The target is YhcF, a DNA-binding transcriptional regulator of the GntR family.

Target sequence: MIWKLTDDRPIWIQLFEQLTLRIVSGLYAPGSAVPTVRALANEAGVNPNTMQRALAELESRGLVETRRTAGRIVTEDLSLIHNVRNELAYARMDEFLASMRALGYTDEQIRELLAAWDKKEEHV

The starting design is a 64-residue minibinder: PSTVEVDEDELYELVRELKRQGANGVEQENALADFLEEEYGITGDDVEPYDRATEAFWRIRRAL

The predicted pose of the binder on its target:
């Protein structure tokens, strides 16, 4: 997964969001070690303190835990991971629906389009 | 600790110079992080002062 950083929002917030995606997608498995602050900062091209702030937010949210001898580990709380993934999924659905409504689609038309899209994949 | 206040005039001048140099957003935040640690001892673990400085920096950046 590649870092995608933009100039329109604080960098540490973007890092936090992308680290969250790595966790909820399973790229960082529950109970596994998160890469070190230095490794992540080098990979993203950011100051270690900026990455450190993002990791502090992950810890505040319970997505990672700091261990004295093991560094940071991904939570084993599968319910938390599932809930965060669902929140992200619904946020993306909201964005999708807003985009479709901007094209002039009604909710019924969107539902019909999704049904047709699914059937199209079956007949390819 | 949480009462450390970064001088916003210093942040303003930092933003001005970084924009003059053509620095992108990552380069600007890297410079901010260096500035906070060097001048104030603020690191990413100092959540409240780090967040206050970042918010001020972005407010100033949007104004310029």
């Amino acid at each position: 997964m590649i870092w995608k950083l933009t100039d329109d929002r604080p960098i540490w917030i973007q890092l936090f969001e992308q680290l969250t995606l790595r966790i909820v997608s399973g790229l960082y498995a529950p109970g596994s070690a998160v890469p070190t602050v230095r490794a992540l900062a080098n990979e993203a091209g950011v100051n270690p303190n900026t990455m450190q702030r993002a990791l502090a937010e992950l810890e505040s949210r319970g997505l990672v835990e700091t261990r004295r001898t093991a560094g940071r580990i991904v939570t084993e709380d599968l319910s938390l991971i599932h809930n965060v993934r669902n929140e992200l999924a619904y946020a993306r659905m909201d964005e999708f629906l807003a985009s479709m409504r901007a094209l002039g689609y009604t909710d019924e038309q969107i539902r019909e389009l999704l049904a047709a899209w699914d059937k199209k994949e079956e007949h390819v | 600790p949480s009462t450390v206040e970064v001088d916003e005039d210093e942040l303003y001048e930092l933003v001005r110079e970084l924009k003059r140099q053509g620095a992108n957003g990552v380069e600007q935040e890297n410079a901010l992080a260096d500035f906070l640690e060097e001048e104030y001892g603020i690191t990413g673990d100092d959540v409240e002062p780090y967040d206050r400085a970042t918010e001020a920096f972005w407010r100033i950046r949007r104004a310029l």

The site joins two stretches of the target. One runs from L5 to W12 and mixes charged loop residues with nonpolar P10, I11 and W12. The other runs from G45 through N47 into a helix bearing polar N49, T50, Q52 and R53. The binder meets them with helix 2, helix 3 and the loop between. All structures here are computed rather than measured, as is every verdict on whether an edit strengthens binding, weakens it or leaves it alone. Each variant is made from the running best, initially the starting design.

## Variant 1: E29->M and Y50->F

With E29->M in helix 2 and Y50->F in helix 3, predicted binding is reduced. Binder E29 lies against target P10 and I11 and hydrogen-bonds to the I11 backbone; methionine keeps only the packing against I11. F50 lacks the hydroxyl that bonds to target T50, though it stays against R53 and adds N49. Binder V26 also loses touch with target I11. This variant cannot apportion the loss, and both edits are dropped.

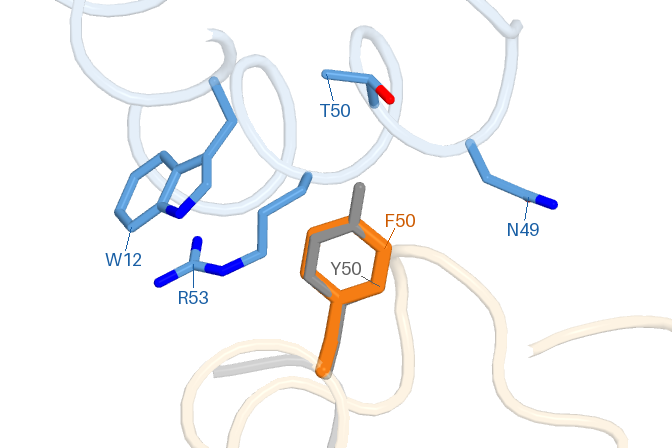
Y50->F beside target W12, N49, T50 and R53, with the old side chain gray, the new one orange and target residues blue. Only one of the repeated predictions is pictured each time, with dashes for its possible hydrogen bonds; some don't hold up in repeat predictions, and the text doesn't count them.

## Variant 2: N30->Q and R61->K

Combining N30->Q in helix 2 with R61->K in helix 3 gives a poorer predicted binder. Lysine preserves arginine's hydrogen bond to the target D7 backbone. Glutamine, however, loses asparagine's bonds to the backbone of target G45 and N47 and its contact with V46, perhaps because the extra methylene pushes the amide out of position. Some packing against target P10 and I11 also disappears.

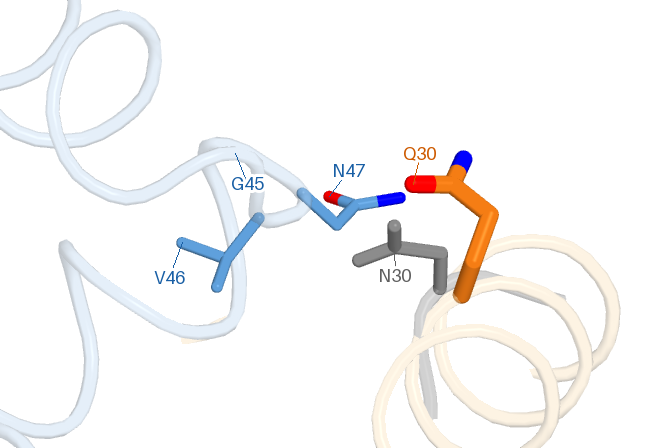
N30->Q with target G45, V46 and N47.

## Variant 3: V47->E

V47->E, in helix 3, leaves predicted binding essentially unchanged. Glutamate keeps valine's contact with target R53, reaches A56 and hydrogen-bonds to S60, while binder E29 gains contacts with target W12 and T50. The new carboxylate also sits near target E57, and repulsion may cancel these gains. Valine stays.

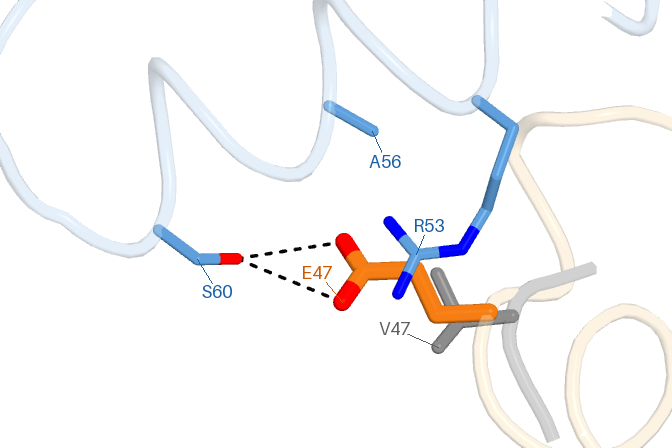
V47->E with target R53, A56 and S60.

## Variant 4: E29->Y, G44->N and D51->T

This variant carries E29->Y, G44->N and D51->T and is predicted to bind far worse. It cannot be placed reliably on the target, so only the old contacts offer clues. The edits remove the carboxylate that bonds to the target I11 backbone and the one in helix 3 that forms a salt bridge with target R53. They also replace a loop glycine that grazes the target helix.

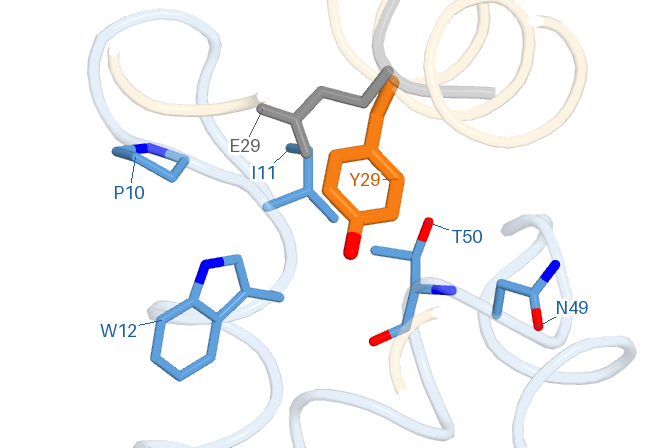
E29->Y, overlaid on the earlier design's pose, with target P10, I11, W12, N49 and T50.

## Variant 5: G44->D, D45->H and V47->I

Together, G44->D, D45->H and V47->I are computed to be strongly unfavorable. In the running best, binder D45 hydrogen-bonds to target Q52 and binder V47 rests against target R53. The variant's placement is too uncertain to read new contacts. Enlarging these neighbors in and just after the loop may spoil its fit, and the starting design remains the running best.

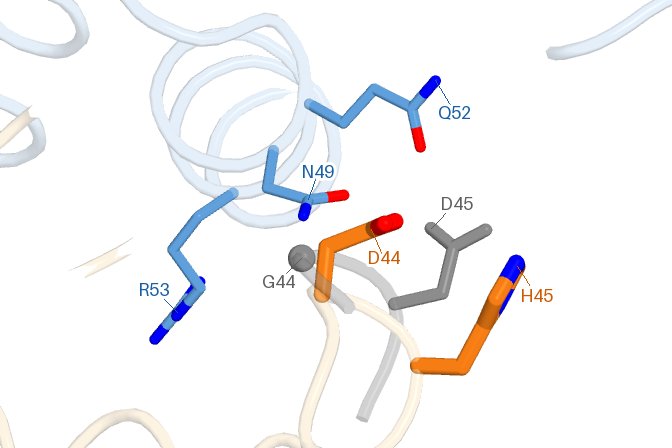
G44->D and D45->H with target N49, Q52 and R53.

## Variant 6: R16->A and Y50->W

Predicted binding is improved by R16->A and Y50->W. Binder position 16, in helix 1, has no lasting contact with the target before or after. At position 50, tryptophan gives up tyrosine's hydrogen bond to target T50 but spreads across N49, T50 and R53. That packing is a plausible source of the gain, although the edits are not tested separately. Both enter the running best.

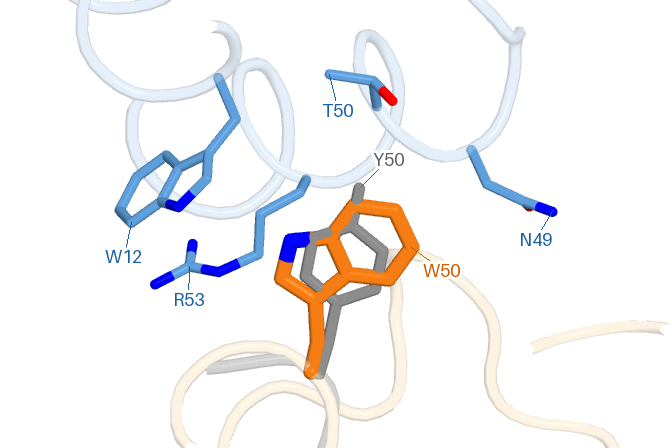
Y50->W with target W12, N49, T50 and R53.

## Variant 7: E29->K, D34->N and V47->Y

E29->K, D34->N and V47->Y make a much poorer predicted binder, with no dependable model of the complex. Lysine reverses the charge at binder position 29 and cannot accept a hydrogen bond from the target I11 backbone. The other edits neutralize the helix 2 aspartate that bonds to target N47 and put a bulky ring where valine meets target R53. Any of these could contribute.

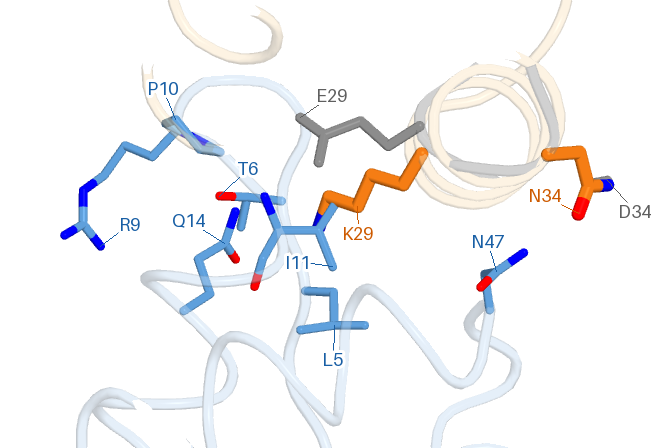
E29->K and D34->N, overlaid on the earlier design's pose, with target residues including R9, P10, I11 and N47.

## Variant 8: T54->D

The helix 3 edit T54->D is computed to be about neutral. In the running best, threonine only brushes target P10 and W12, and aspartate does the same. So light a contact may leave the charge exposed to water, which would explain why nonpolar neighbors tolerate it. Nearby packing by binder V26 and E29 shifts, and the edit is not kept.

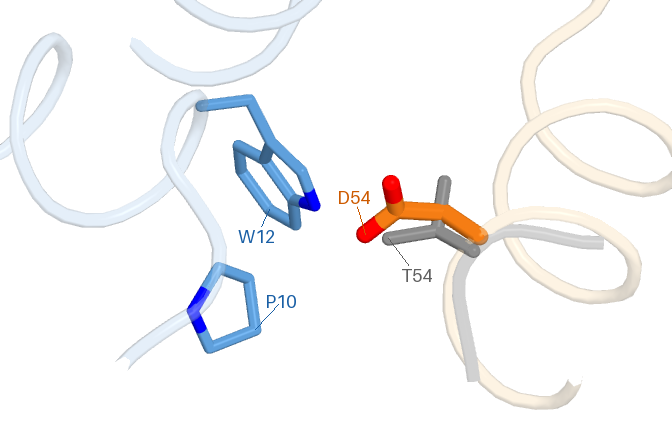
T54->D with target P10 and W12.

## Variant 9: E29->K and W50->T

Pairing E29->K with W50->T is predicted to impair binding severely. No trustworthy pose emerges, but the edits affect residues that serve both stretches of the site. The glutamate that bonds to target I11 is gone again, and threonine is probably too small to cover target N49, T50 and R53 as tryptophan does.

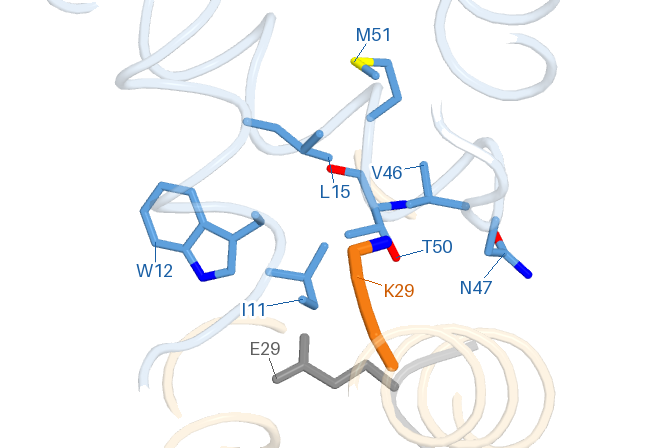
E29->K, overlaid on the earlier design's pose, with target residues including I11, W12, V46 and T50.

## Variant 10: W50->F

W50->F alone yields a better predicted binder and is carried forward. Phenylalanine lets go of target T50 but stays against N49 and R53, and the backbone of binder G44 gains a hydrogen bond to target N49. The smaller ring may let the loop settle against the target helix. Since phenylalanine does well here, E29->M becomes the likelier cause of the loss in variant 1.

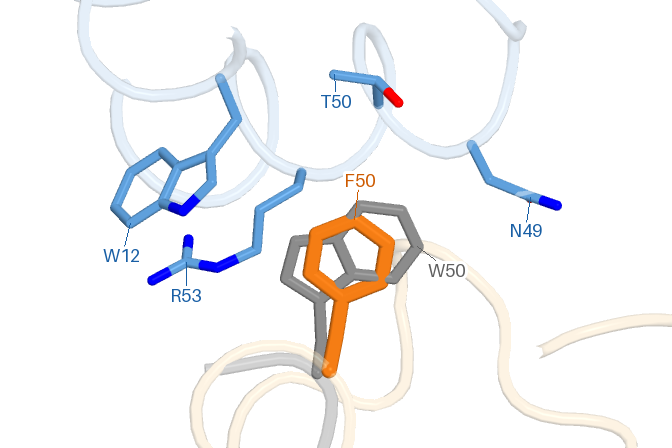
W50->F with target W12, N49, T50 and R53.

## Variant 11: E37->R and D45->P

With E37->R in helix 2 and D45->P in the loop, predicted binding is sharply reduced. Binder E37 hydrogen-bonds to target N49, which arginine scarcely reaches. Proline still touches target Q52 but cannot reproduce aspartate's hydrogen bond to it. Binder G44 also loses its bond to target N49, and binder F50 its packing there, suggesting that the contacts around this asparagine depend on one another.

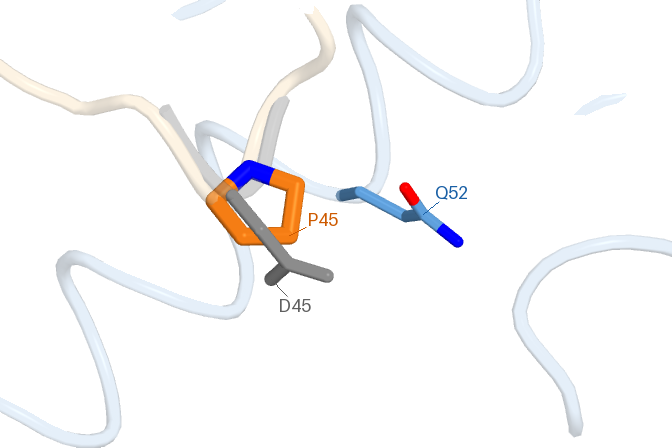
D45->P with target Q52.

## Variant 12: E29->R, E37->F and R62->Y

The combination of E29->R, E37->F and R62->Y is predicted to bind much worse, and its position on the target is unresolved. Binder R62, in helix 3, has no regular target partner to lose. The glutamates hydrogen-bond to the target I11 backbone and to target N49, so their removal is the more plausible explanation.

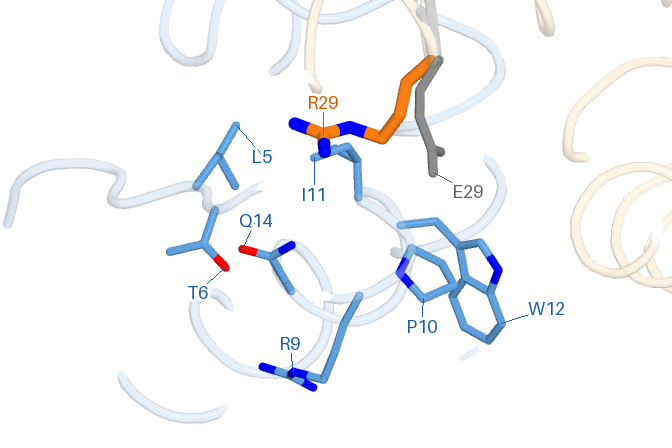
E29->R, overlaid on the earlier design's pose, with target residues including R9, P10, I11 and W12.

## Variant 13: S2->D

S2->D makes no appreciable difference to predicted binding. This position lies in the binder's N-terminal loop, where neither serine nor aspartate engages the target consistently, so the added charge probably has little to act on. Serine is retained.

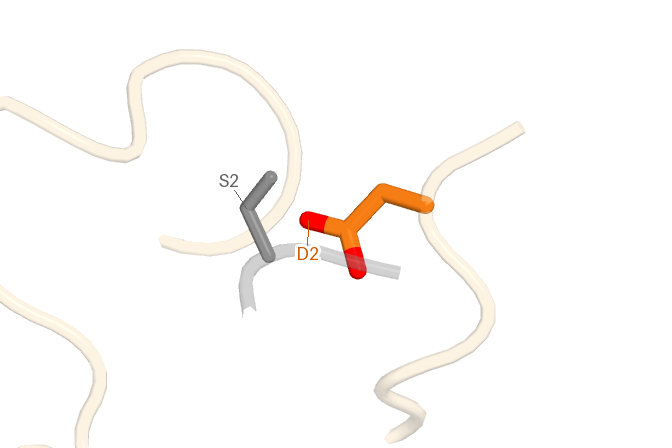
S2->D, with the old binder overlaid on the new pose and no target residue near enough to draw.

## Variant 14: T3->N, E13->R and T54->V

As a set, T3->N, E13->R and T54->V are computed to be favorable, and all join the running best. Binder positions 3, in the N-terminal loop, and 13, in helix 1, form no persistent target contact in either design. At position 54, threonine rests on target P10, whereas valine packs against both P10 and W12. Swapping a hydroxyl for a methyl suits those nonpolar rings and may explain the gain, but an indirect effect of the other edits cannot be excluded.

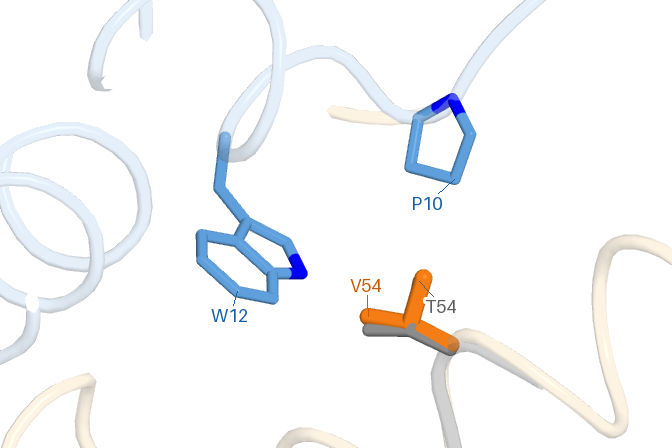
T54->V with target P10 and W12.

## Variant 15: E27->Q

After E27->Q, predicted binding is about the same. Although binder position 27 belongs to helix 2, neither side chain holds a contact with the target. Its charge appears dispensable, so not every glutamate on this helix serves the interface. The edit is not adopted.

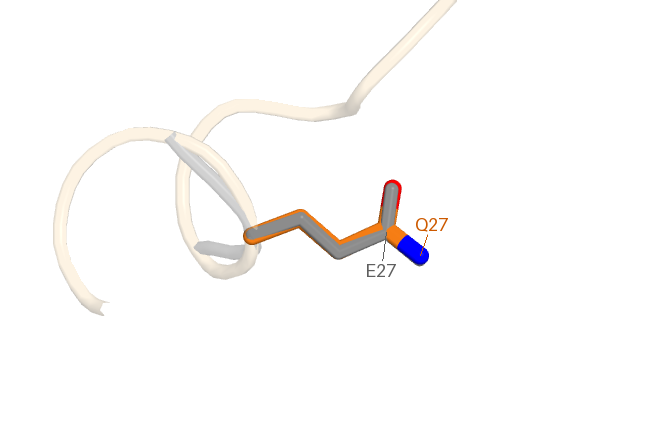
E27->Q, with no target residue near enough to draw.

## Variant 16: E29->R, E37->I and D45->M

Introducing E29->R, E37->I and D45->M greatly reduces predicted binding. The original carboxylates hydrogen-bond to the target at the I11 backbone, N49 and Q52, respectively. Arginine is a donor rather than an acceptor, and isoleucine and methionine are nonpolar, so those bonds are probably lost. The modelled complex is too uncertain to confirm this.

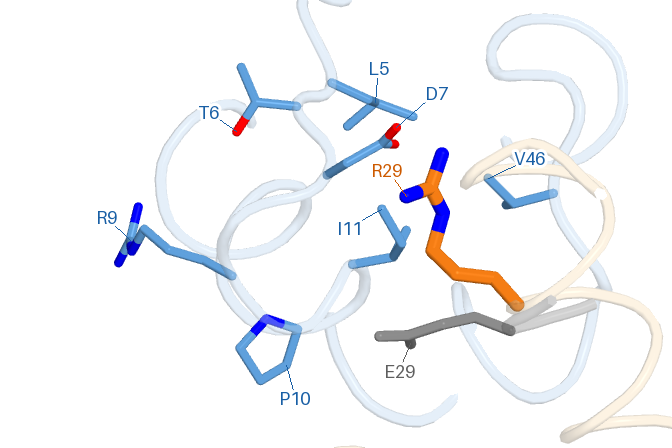
E29->R, overlaid on the earlier design's pose, with target residues including L5, R9, P10 and I11.

## Variant 17: G44->H

On its own, the loop edit G44->H produces a far poorer predicted binder. Glycine bonds to target N49 through its backbone; histidine also bonds to N49 and packs against it and Q52, and binder W58 gains a contact with target D7. But binder D45 loses its hold on target Q52, and binder V47 parts from target R53. The added bulk seems to displace its neighbors, costing more than the new contacts return. Glycine stays.

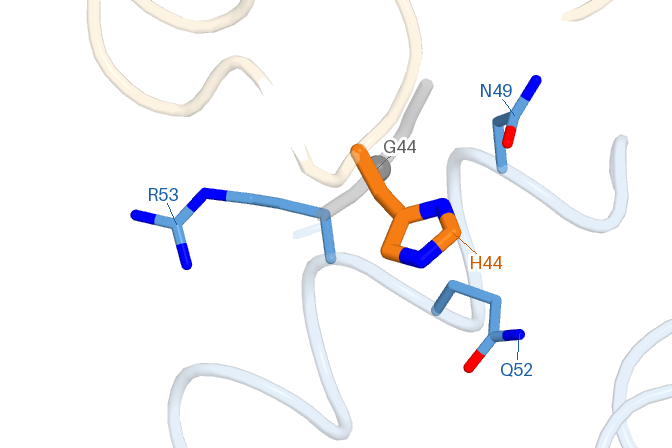
G44->H with target N49, Q52 and R53.

## The overall best design

The overall best is variant 14: PSNVEVDEDELYRLVAELKRQGANGVEQENALADFLEEEYGITGDDVEPFDRAVEAFWRIRRAL

It differs from the start by T3->N, E13->R, R16->A, Y50->F and T54->V. It is predicted to bind far better than the starting design, and its interface is modelled with confidence.

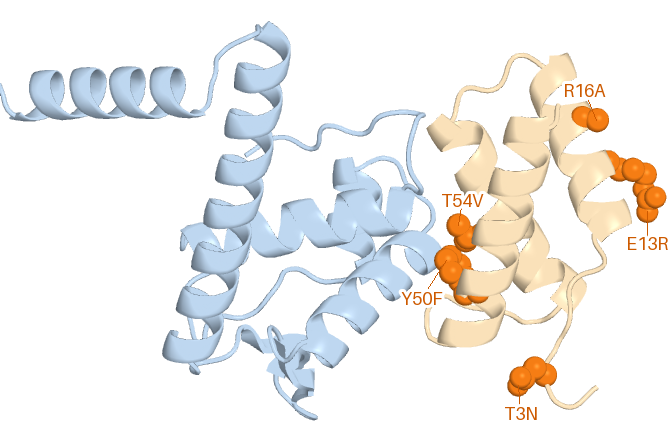
The whole final complex, with the target pale blue, the binder pale orange and side chains that differ from the start as orange spheres.

## What this target wants from a binder

On binder helix 2, the predictions favor polar side chains placed for hydrogen bonding: E29 for the target I11 backbone, the short amide of N30 for the target G45 and N47 backbone, D34 for target N47 and E37 for target N49. In the binder loop, they favor glycine at 44 and aspartate at 45, facing target N49 and Q52. Of these positions, only 44 is tested alone; the others are inferred from combined edits.

On helix 3, the predictions favor phenylalanine at 50 against target N49 and R53 and, less certainly, a small nonpolar valine at 54 against target P10 and W12. Position 47 accepts valine or glutamate, and binder D51 keeps its salt bridge with target R53. Binder G25, V26, W58 and R61 cover the target stretch from L5 to I11, while binder A33 and T43 touch target N47 and N49, though their preferences are little explored.

The predictions argue against replacing binder E29, since every variant that does so fares worse, and against adding bulk at 44 or stripping the carboxylates that face target N49 and Q52. A new contact is expected to help only when it outweighs any repulsion or lost contacts that come with it.